A nanobody against a Methylomonas STAS/SEC14 domain-containing protein

The starting design was a nanobody that sat with all three CDR loops against a helical face of its target, a STAS/SEC14 domain-containing protein from Methylomonas. All structures and binding effects described here were inferred by computation, not observed.

Target sequence: MGYGLKWERIGVVKKFTEKVNDTEFMAATEDVQNNPNFGSILFVINDFSEVNDFEVTPPIIKAYFASVADAYRVNDKVKIAFITQDRELEAQINTFVHSSPLPYRSRVFKSVSEARNWCKGPKFKSP

Starting design: QVQLVESGGGLVQPGRSLRLSCAASGYRVRFASRAWYRQAPGKQRELVASIISGVVIIYADSVKGRFTISRDNGKNTVYLQMNSLKPEDTAVYYCNVGLGRYWGQGTQVTVSS

A model of the two together, with the target as the first chain:
């Protein structure tokens, strides 16, 4: 029980706390993708800013990428952001993001605010 | 409301086979992981096999090469083919959907002479 979902008008924030294991990581992924609103959102933010123990294994990372690739067929407009200030976790995330040929945009940020700005982009909406 | 119904259990001799089925109703299956767990008397429930995101299959070491997990998305059903059954496979087998969220009531498998 180390995560919560915060649904917003055009996106969702998965907030993890303390420890993230295989079960919690994939459960959060499945909760978002099975939600009726998934087809209409523009971003998914994985917030690891309060995580101090990331124990997701390589087979589950592979499962995550397969799941995201299948979800792309339902919604091809999602940007995926990951939030961490931990340099080791950032390196791990970048490694698994770049090891997959998935057709989606993803990026690591230090704050949710930066991620939201990136997800909305300069062309999304002015004022 | 999600309901899971296991079937296919029974009493068999060692070396024989059984096929367990778990039919789900009222549940979206596209992105949900499937698993089989078992619990022998006096033991903790243990993972037997899982399909995660439809692509990653994990087996307990004690069943590798003998058991096969599979699914039929058209029927909203997950299967466990259990070959070369041994007395130590005797347990109640539980269907799990959604990484611990939904559980069936269990089906008894007894392997005995």
């Amino acid at each position: 029980m180390g995560y919560g979902l915060k649904w917003e008008r055009i996106g969702v924030v998965k907030k993890f706390t303390e420890k993230v294991n295989d079960t919690e990581f994939m459960a959060a992924t499945e909760d978002v993708q099975n939600n009726p609103n998934f087809g209409s959102i523009l971003f998914v933010i994985n917030d690891f800013s309060e995580v101090n123990d990331f124990e997701v294994t390589p087979p589950i990372i592979k499962a995550y990428f397969a799941s995201v690739a299948d979800a792309y067929r339902v919604n091809d407009k999602v940007k995926i952001a990951f939030i961490t200030q931990d340099r080791e976790l950032e390196a791990q995330i970048n490694t698994f993001v770049h090891s997959s040929p998935l057709p989606y945009r993803s990026r690591v940020f230090k704050s949710v605010s930066e991620a939201r700005n990136w997800c909305k982009g300069p062309k999304f909406k002015s004022p | 409301q999600v309901q899971l119904v296991e079937s296919g259990g029974g009493l068999v001799q060692p070396g024989r086979s059984l096929r367990l089925s778990c039919a789900a109703s009222g549940y979206r299956v596209r992105f949900a992981s499937r698993a089989w767990y078992r619990q022998a008397p006096g033991k903790q429930r243990e993972l037997v096999a899982s399909i995660i995101s439809g692509v990653v299959i994990i087996y307990a070491d004690s069943v590798k090469g003998r058991f096969t997990i599979s699914r039929d998305n058209g029927k909203n059903t997950v299967y466990l083919q259990m070959n070369s059954l041994k007395p130590e496979d005797t347990a109640v087998y539980y269907c799990n959907v959604g990484l611990g969220r939904y559980w069936g009531q269990g089906t008894q498998v007894t392997v005995s002479s």

Numbering runs sequentially along each chain, not by an antibody scheme. In the binder's CDR1, Phe31 lay against a target patch that included Asn34 and Ala71, while Arg30 and Ser33 engaged target Asp70 and Glu30, respectively. CDR2 covered the small side chains around target Ala63, and CDR3 reached target Met26, Ala27 and Asp31. This was the first working design, the one that was mutated and used for comparison until another outranked it.

The first design carried R28T/A32S/R101K. Binder Arg28 and Ala32 had only grazed the target around Asn34, whereas Arg101 had hydrogen-bonded to target Tyr3 and formed a salt bridge with Asp31. It ranked about level with the working design and was not kept. Binder Lys101 preserved the salt bridge and Ser32 bonded to target Asn34, but the Tyr3 bond disappeared, as did binder Ser53's contacts with target Ala63. The gains and losses may have cancelled.

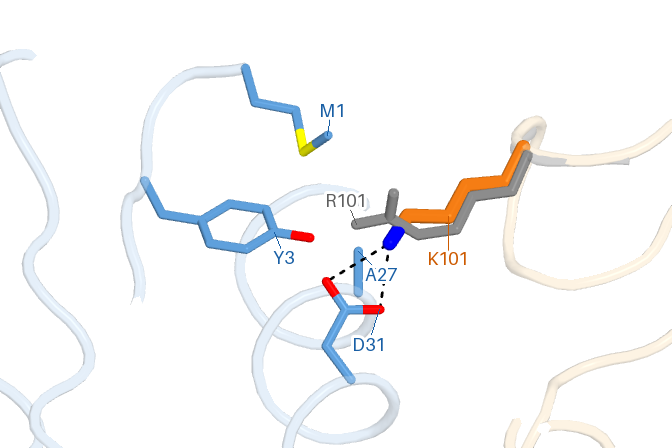
R101K is shown with the old side chain in gray, the new one in orange, and target Tyr3, Ala27 and Asp31 in blue. Each close-up shows one of several predicted models, with close polar atoms joined by dashes; the text counts only contacts that most of the models share.

R30K/F31L/S53L changed the arginine paired with target Asp70, the phenylalanine lying on Gln33, Asn34, Asp70, Ala71 and Val74, and the serine bonded to the target's Ala63 backbone. The design ranked lower and could not be placed reliably on the target. Leucine offers neither a flat ring nor a hydroxyl, so either loss could have mattered.

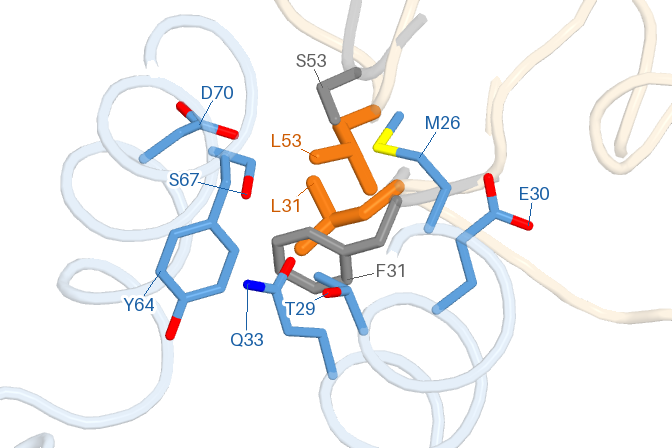
F31L and S53L are shown near target Glu30, Gln33, Ser67 and Asp70.

S53A/V56I altered CDR2, where Ser53 had touched target Ala63 and Ser67, and Val56 had rested on target Pro59 and Ala63. A lower ranking followed, with no dependable binding position. Removing the hydroxyl may have cost the bond to the target backbone, or the larger isoleucine may have crowded the helix.

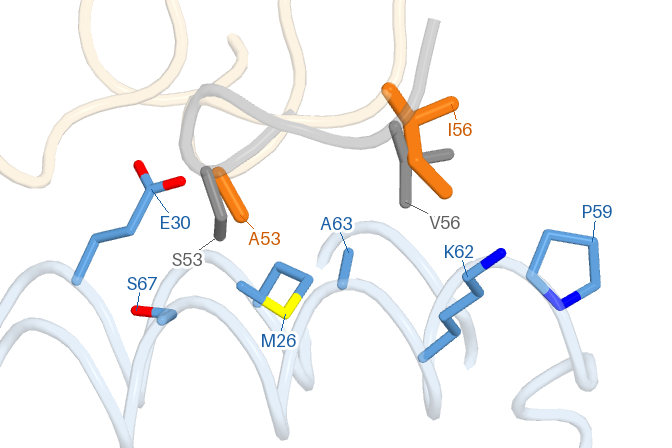
S53A and V56I appear beside target Pro59, Ala63 and Ser67.

In F31W/I52P/S53N, the mutations fell on the binder's ring against target Ala71, its isoleucine against Met26 and its serine against Ala63. This design ranked far lower. Its placement was uncertain, but proline could have distorted CDR2, and tryptophan may have been too bulky.

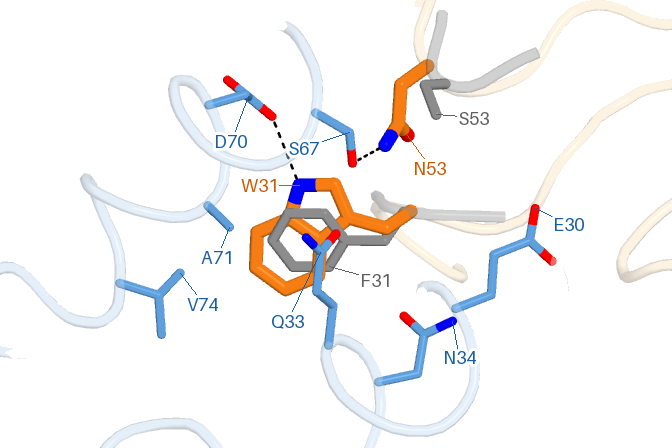
F31W and S53N are drawn with target Gln33, Asn34, Ser67 and Asp70.

Next came R28I/F31Y/L99T. Binder Arg28 had been peripheral, Phe31 had lain between target Asn34 and Asp70, and Leu99 had covered target Met26 and Ala27. The combination ranked far lower and gave no trustworthy contacts. The shorter, more polar threonine may have covered that nonpolar patch poorly, though no mutation was isolated.

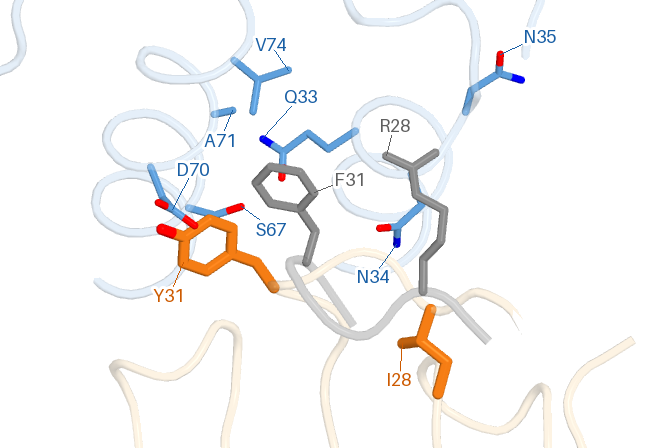
F31Y and R28I are laid onto the working design's pose, near target Asn34, Asn35 and Asp70.

F31K/S33D/L99Y replaced the ring on target Ala71, the serine hydrogen-bonded to target Glu30 and the leucine on target Met26. It ranked lower, without a convincing pose. An aspartate beside Glu30 would be expected to repel it, and lysine would probably reproduce little of the ring's packing.

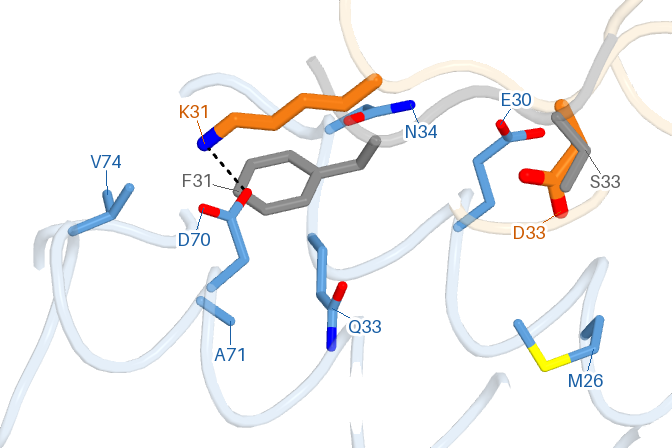
F31K and S33D are shown with target Glu30, Asn34, Asp70 and Ala71.

R30F/I52L/S53K changed the binder residues that had met target Asp70, Met26 and Ala63, respectively. The result ranked far lower. No reliable pose emerged, so the loss of a salt bridge and crowding by the long lysine remained only possible causes.

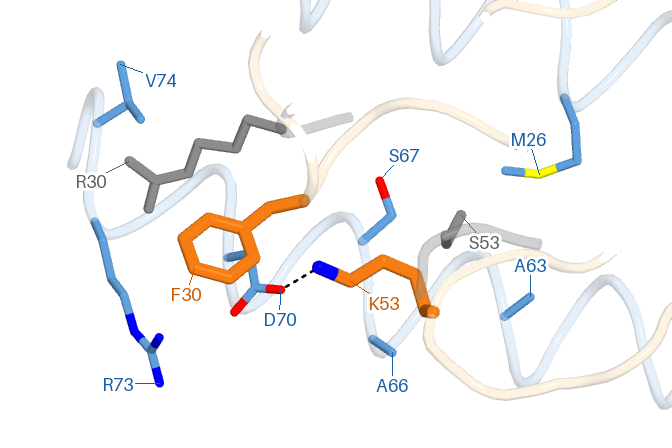
S53K and R30F appear near target Ala63, Ser67, Asp70 and Arg73.

V29Y/F31Y/G98R involved two little-used binder positions, since Val29 had made no consistent contact and Gly98 had only brushed target Glu30, along with the ring beside target Asp70. It ranked higher and became the working design. Binder Tyr29 lay against target Asn34, and Arg98 formed a salt bridge with target Asp31. Binder Tyr31 kept most of the old packing and added hydrogen bonds to target Asn34, Asp70 and the Ala71 backbone, while binder Ser53 switched from target Ala63 to Glu30. A positive charge and a hydroxyl plausibly suited this acidic surface. F31Y had also appeared in a design that ranked far lower, so the accompanying mutations evidently mattered.

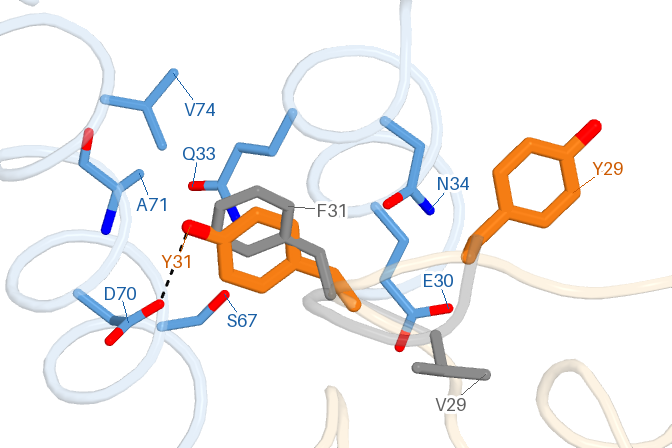
F31Y and V29Y are drawn beside target Gln33, Asn34, Asp70 and Ala71.

R28T/A32L changed two binder residues that had no persistent target contact in the new working design. The pair ranked higher, and both mutations were carried forward. Thr28 still made no steady contact and Leu32 only skimmed target Glu30, so their own contacts did not explain the gain. Elsewhere, binder Ser33 regained a backbone hydrogen bond to target Glu30, Ser53 traded target Glu30 for Ser67, and Arg98 settled against target Ala27. The effect may have been indirect, through the shape of CDR1.

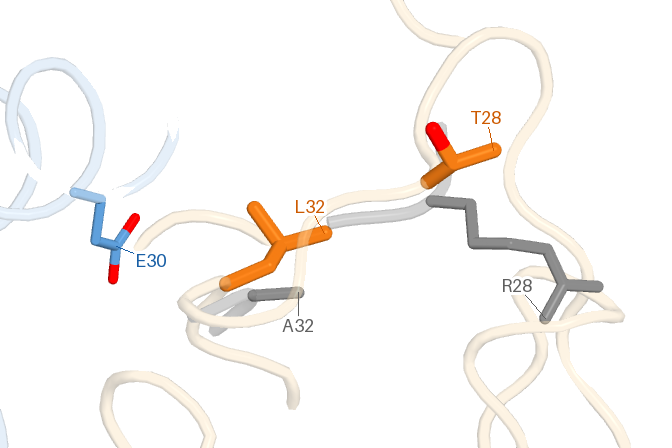
A32L and R28T are shown with target Glu30.

Y29F/Y31F/R98G removed two hydroxyls and the arginine side chain. Both binder tyrosines had touched target Asn34, Tyr31 had hydrogen-bonded to target Asp70, and Arg98 had engaged target Ala27, Glu30 and Asp31. This design ranked far lower and had no well-defined pose. Because both rings remained, the result suggested that the arginine, the hydroxyls or both had been important.

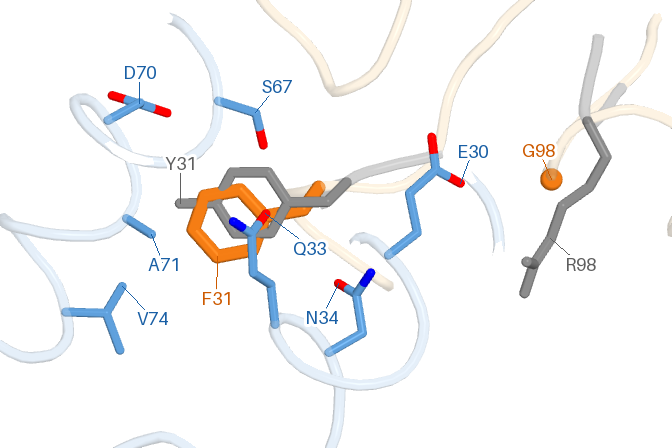
Y31F and R98G appear with target Glu30, Asn34 and Asp70.

S33Q/I58T/L99F spanned all three loops. Binder Ser33 had hydrogen-bonded to target Glu30, Ile58 had lacked a regular partner, and Leu99 had lain against target Asp22, Thr23 and Met26. Ranking higher, this became the working design. Phe99 rested on target Thr23 and Met26, Gln33 scarcely reached target Glu30, and Thr58 stayed out of steady contact.

The binder also shifted. Its Leu32 now met target Met26, and its Tyr29 lay against target Glu30 and bonded to Asp31, while its Tyr31 left target Gln33 and Asn34. Better nonpolar coverage of Met26 may have helped, but the shift prevented crediting any single mutation.

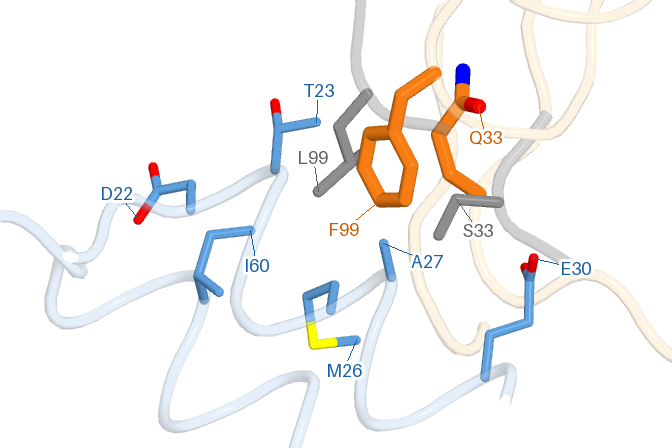
L99F and S33Q are drawn near target Thr23, Met26 and Glu30.

Before T28Q/R30E/I52Y, binder Thr28 had lightly touched target Asn34, Arg30 had bonded to that residue through its own backbone, and Ile52 had sat against target Ile60 and Ala63. The design ranked far lower, and its position was unresolved. Tyrosine may have overfilled the isoleucine's space, and glutamate brought negative charge toward an acidic face.

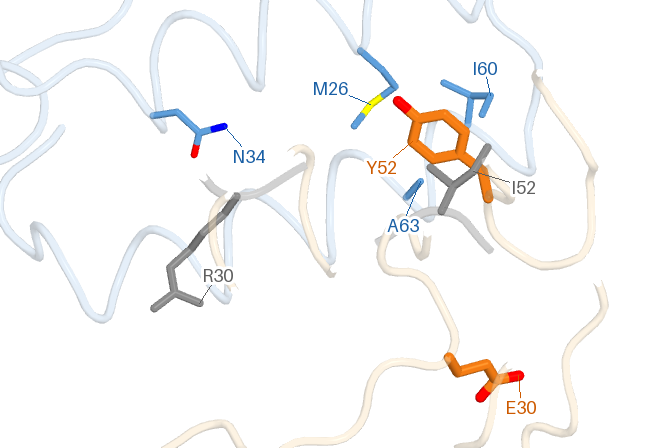
I52Y and R30E are shown beside target Met26, Asn34, Ile60 and Ala63.

Y31N/Q33R/S53L replaced binder Tyr31, which had leaned on target Glu30, binder Gln33, which had hardly touched it, and Ser53, which was again bonded to the target's Ala63 backbone. It ranked far lower, leaving no firm contacts to read. Losing the ring or the small hydrogen-bonding serine could have been responsible, and the added positive charge did not rescue the design.

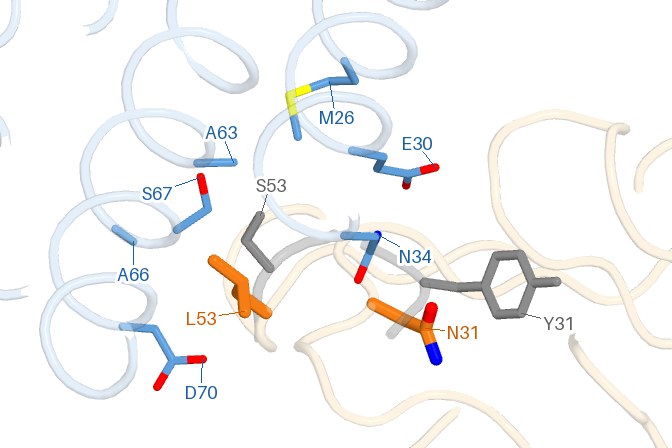
S53L and Y31N appear near target Glu30, Asn34, Ala63 and Ser67.

R30E/S53P changed two hydrogen-bonding binder residues, the partners of target Asn34 and Ala63. The ranking was far lower, with no credible placement. Proline lacks both a hydroxyl and a backbone NH and may have reshaped the loop, while the charge reversal could have added repulsion.

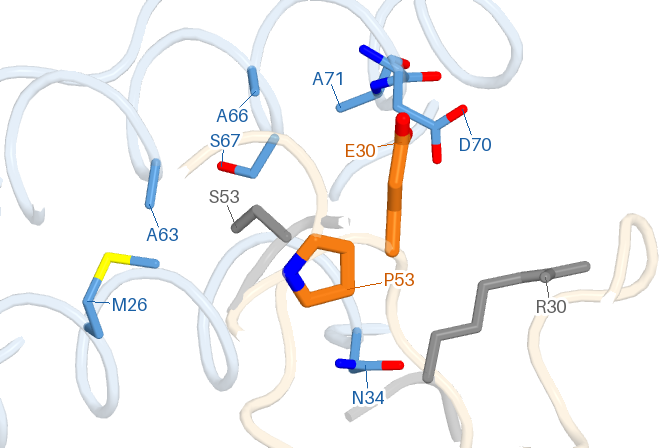
S53P and R30E are laid onto the working design's pose, beside target Asn34, Ala63 and Asp70.

I52R/F99L exchanged the isoleucine on target Ile60 and Ala63 and the phenylalanine on target Thr23 and Met26. This pair ranked far lower and could not be positioned with confidence. Leucine had occupied binder position 99 in earlier working designs, which made a charge in the nonpolar site at 52 the likelier cause, although the shifted pose may also have depended on the ring.

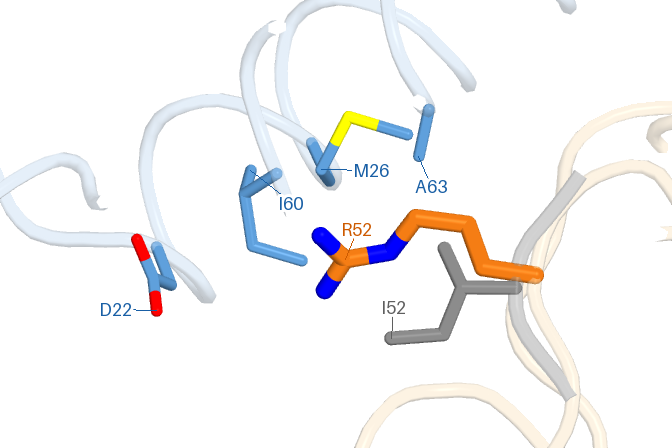
I52R is laid onto the working design's pose, among target Asp22, Met26, Ile60 and Ala63.

L32G/I52T/F99Q altered a nonpolar residue in each loop. Binder Leu32 had nestled among target Met26, Thr29, Glu30 and Ser67, with Ile52 on target Ile60 and Ala63 and Phe99 on target Thr23 and Met26. The design ranked far lower. No clear pose was found, but making these side chains smaller or more polar probably removed much of the hydrophobic packing.

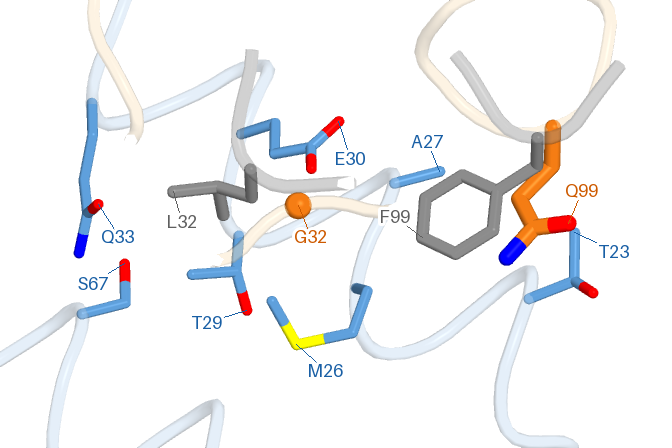
L32G and F99Q are shown with target Thr23, Met26, Thr29 and Glu30.

The best design overall was the working design that had accumulated R28T/V29Y/F31Y/A32L/S33Q/I58T/G98R/L99F. It ranked far higher than the start, and its interface was predicted with moderate confidence.

Final design: QVQLVESGGGLVQPGRSLRLSCAASGYTYRYLQRAWYRQAPGKQRELVASIISGVVITYADSVKGRFTISRDNGKNTVYLQMNSLKPEDTAVYYCNVRFGRYWGQGTQVTVSS

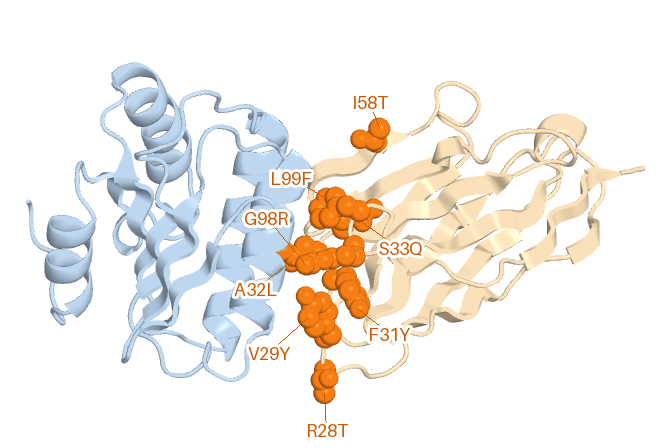
The whole final complex is shown with the target in pale blue, the binder in pale orange and the side chains that differ from the start as orange spheres.

The predictions favored a binder that met the target's acidic Glu30 and Asp31 with positive charge and hydrogen-bond donors, supplied here by Arg98 and Tyr29, with the ring of binder Tyr31 resting on Glu30. Beside that polar site they favored nonpolar cover: binder Leu32 and Phe99 around target Met26, and binder Ile52, Val55 and Val56 along the target helix from Pro59 to Ala66. A small hydrogen-bonding serine at binder position 53 appeared to suit the close approach to target Ala63.

They disfavored every design that replaced binder Arg30, Ile52 or Ser53, introduced an acidic residue into CDR1, or removed the aromatic ring at position 31. Because mutations always came in groups, these were predicted preferences among combinations rather than proven requirements of single residues.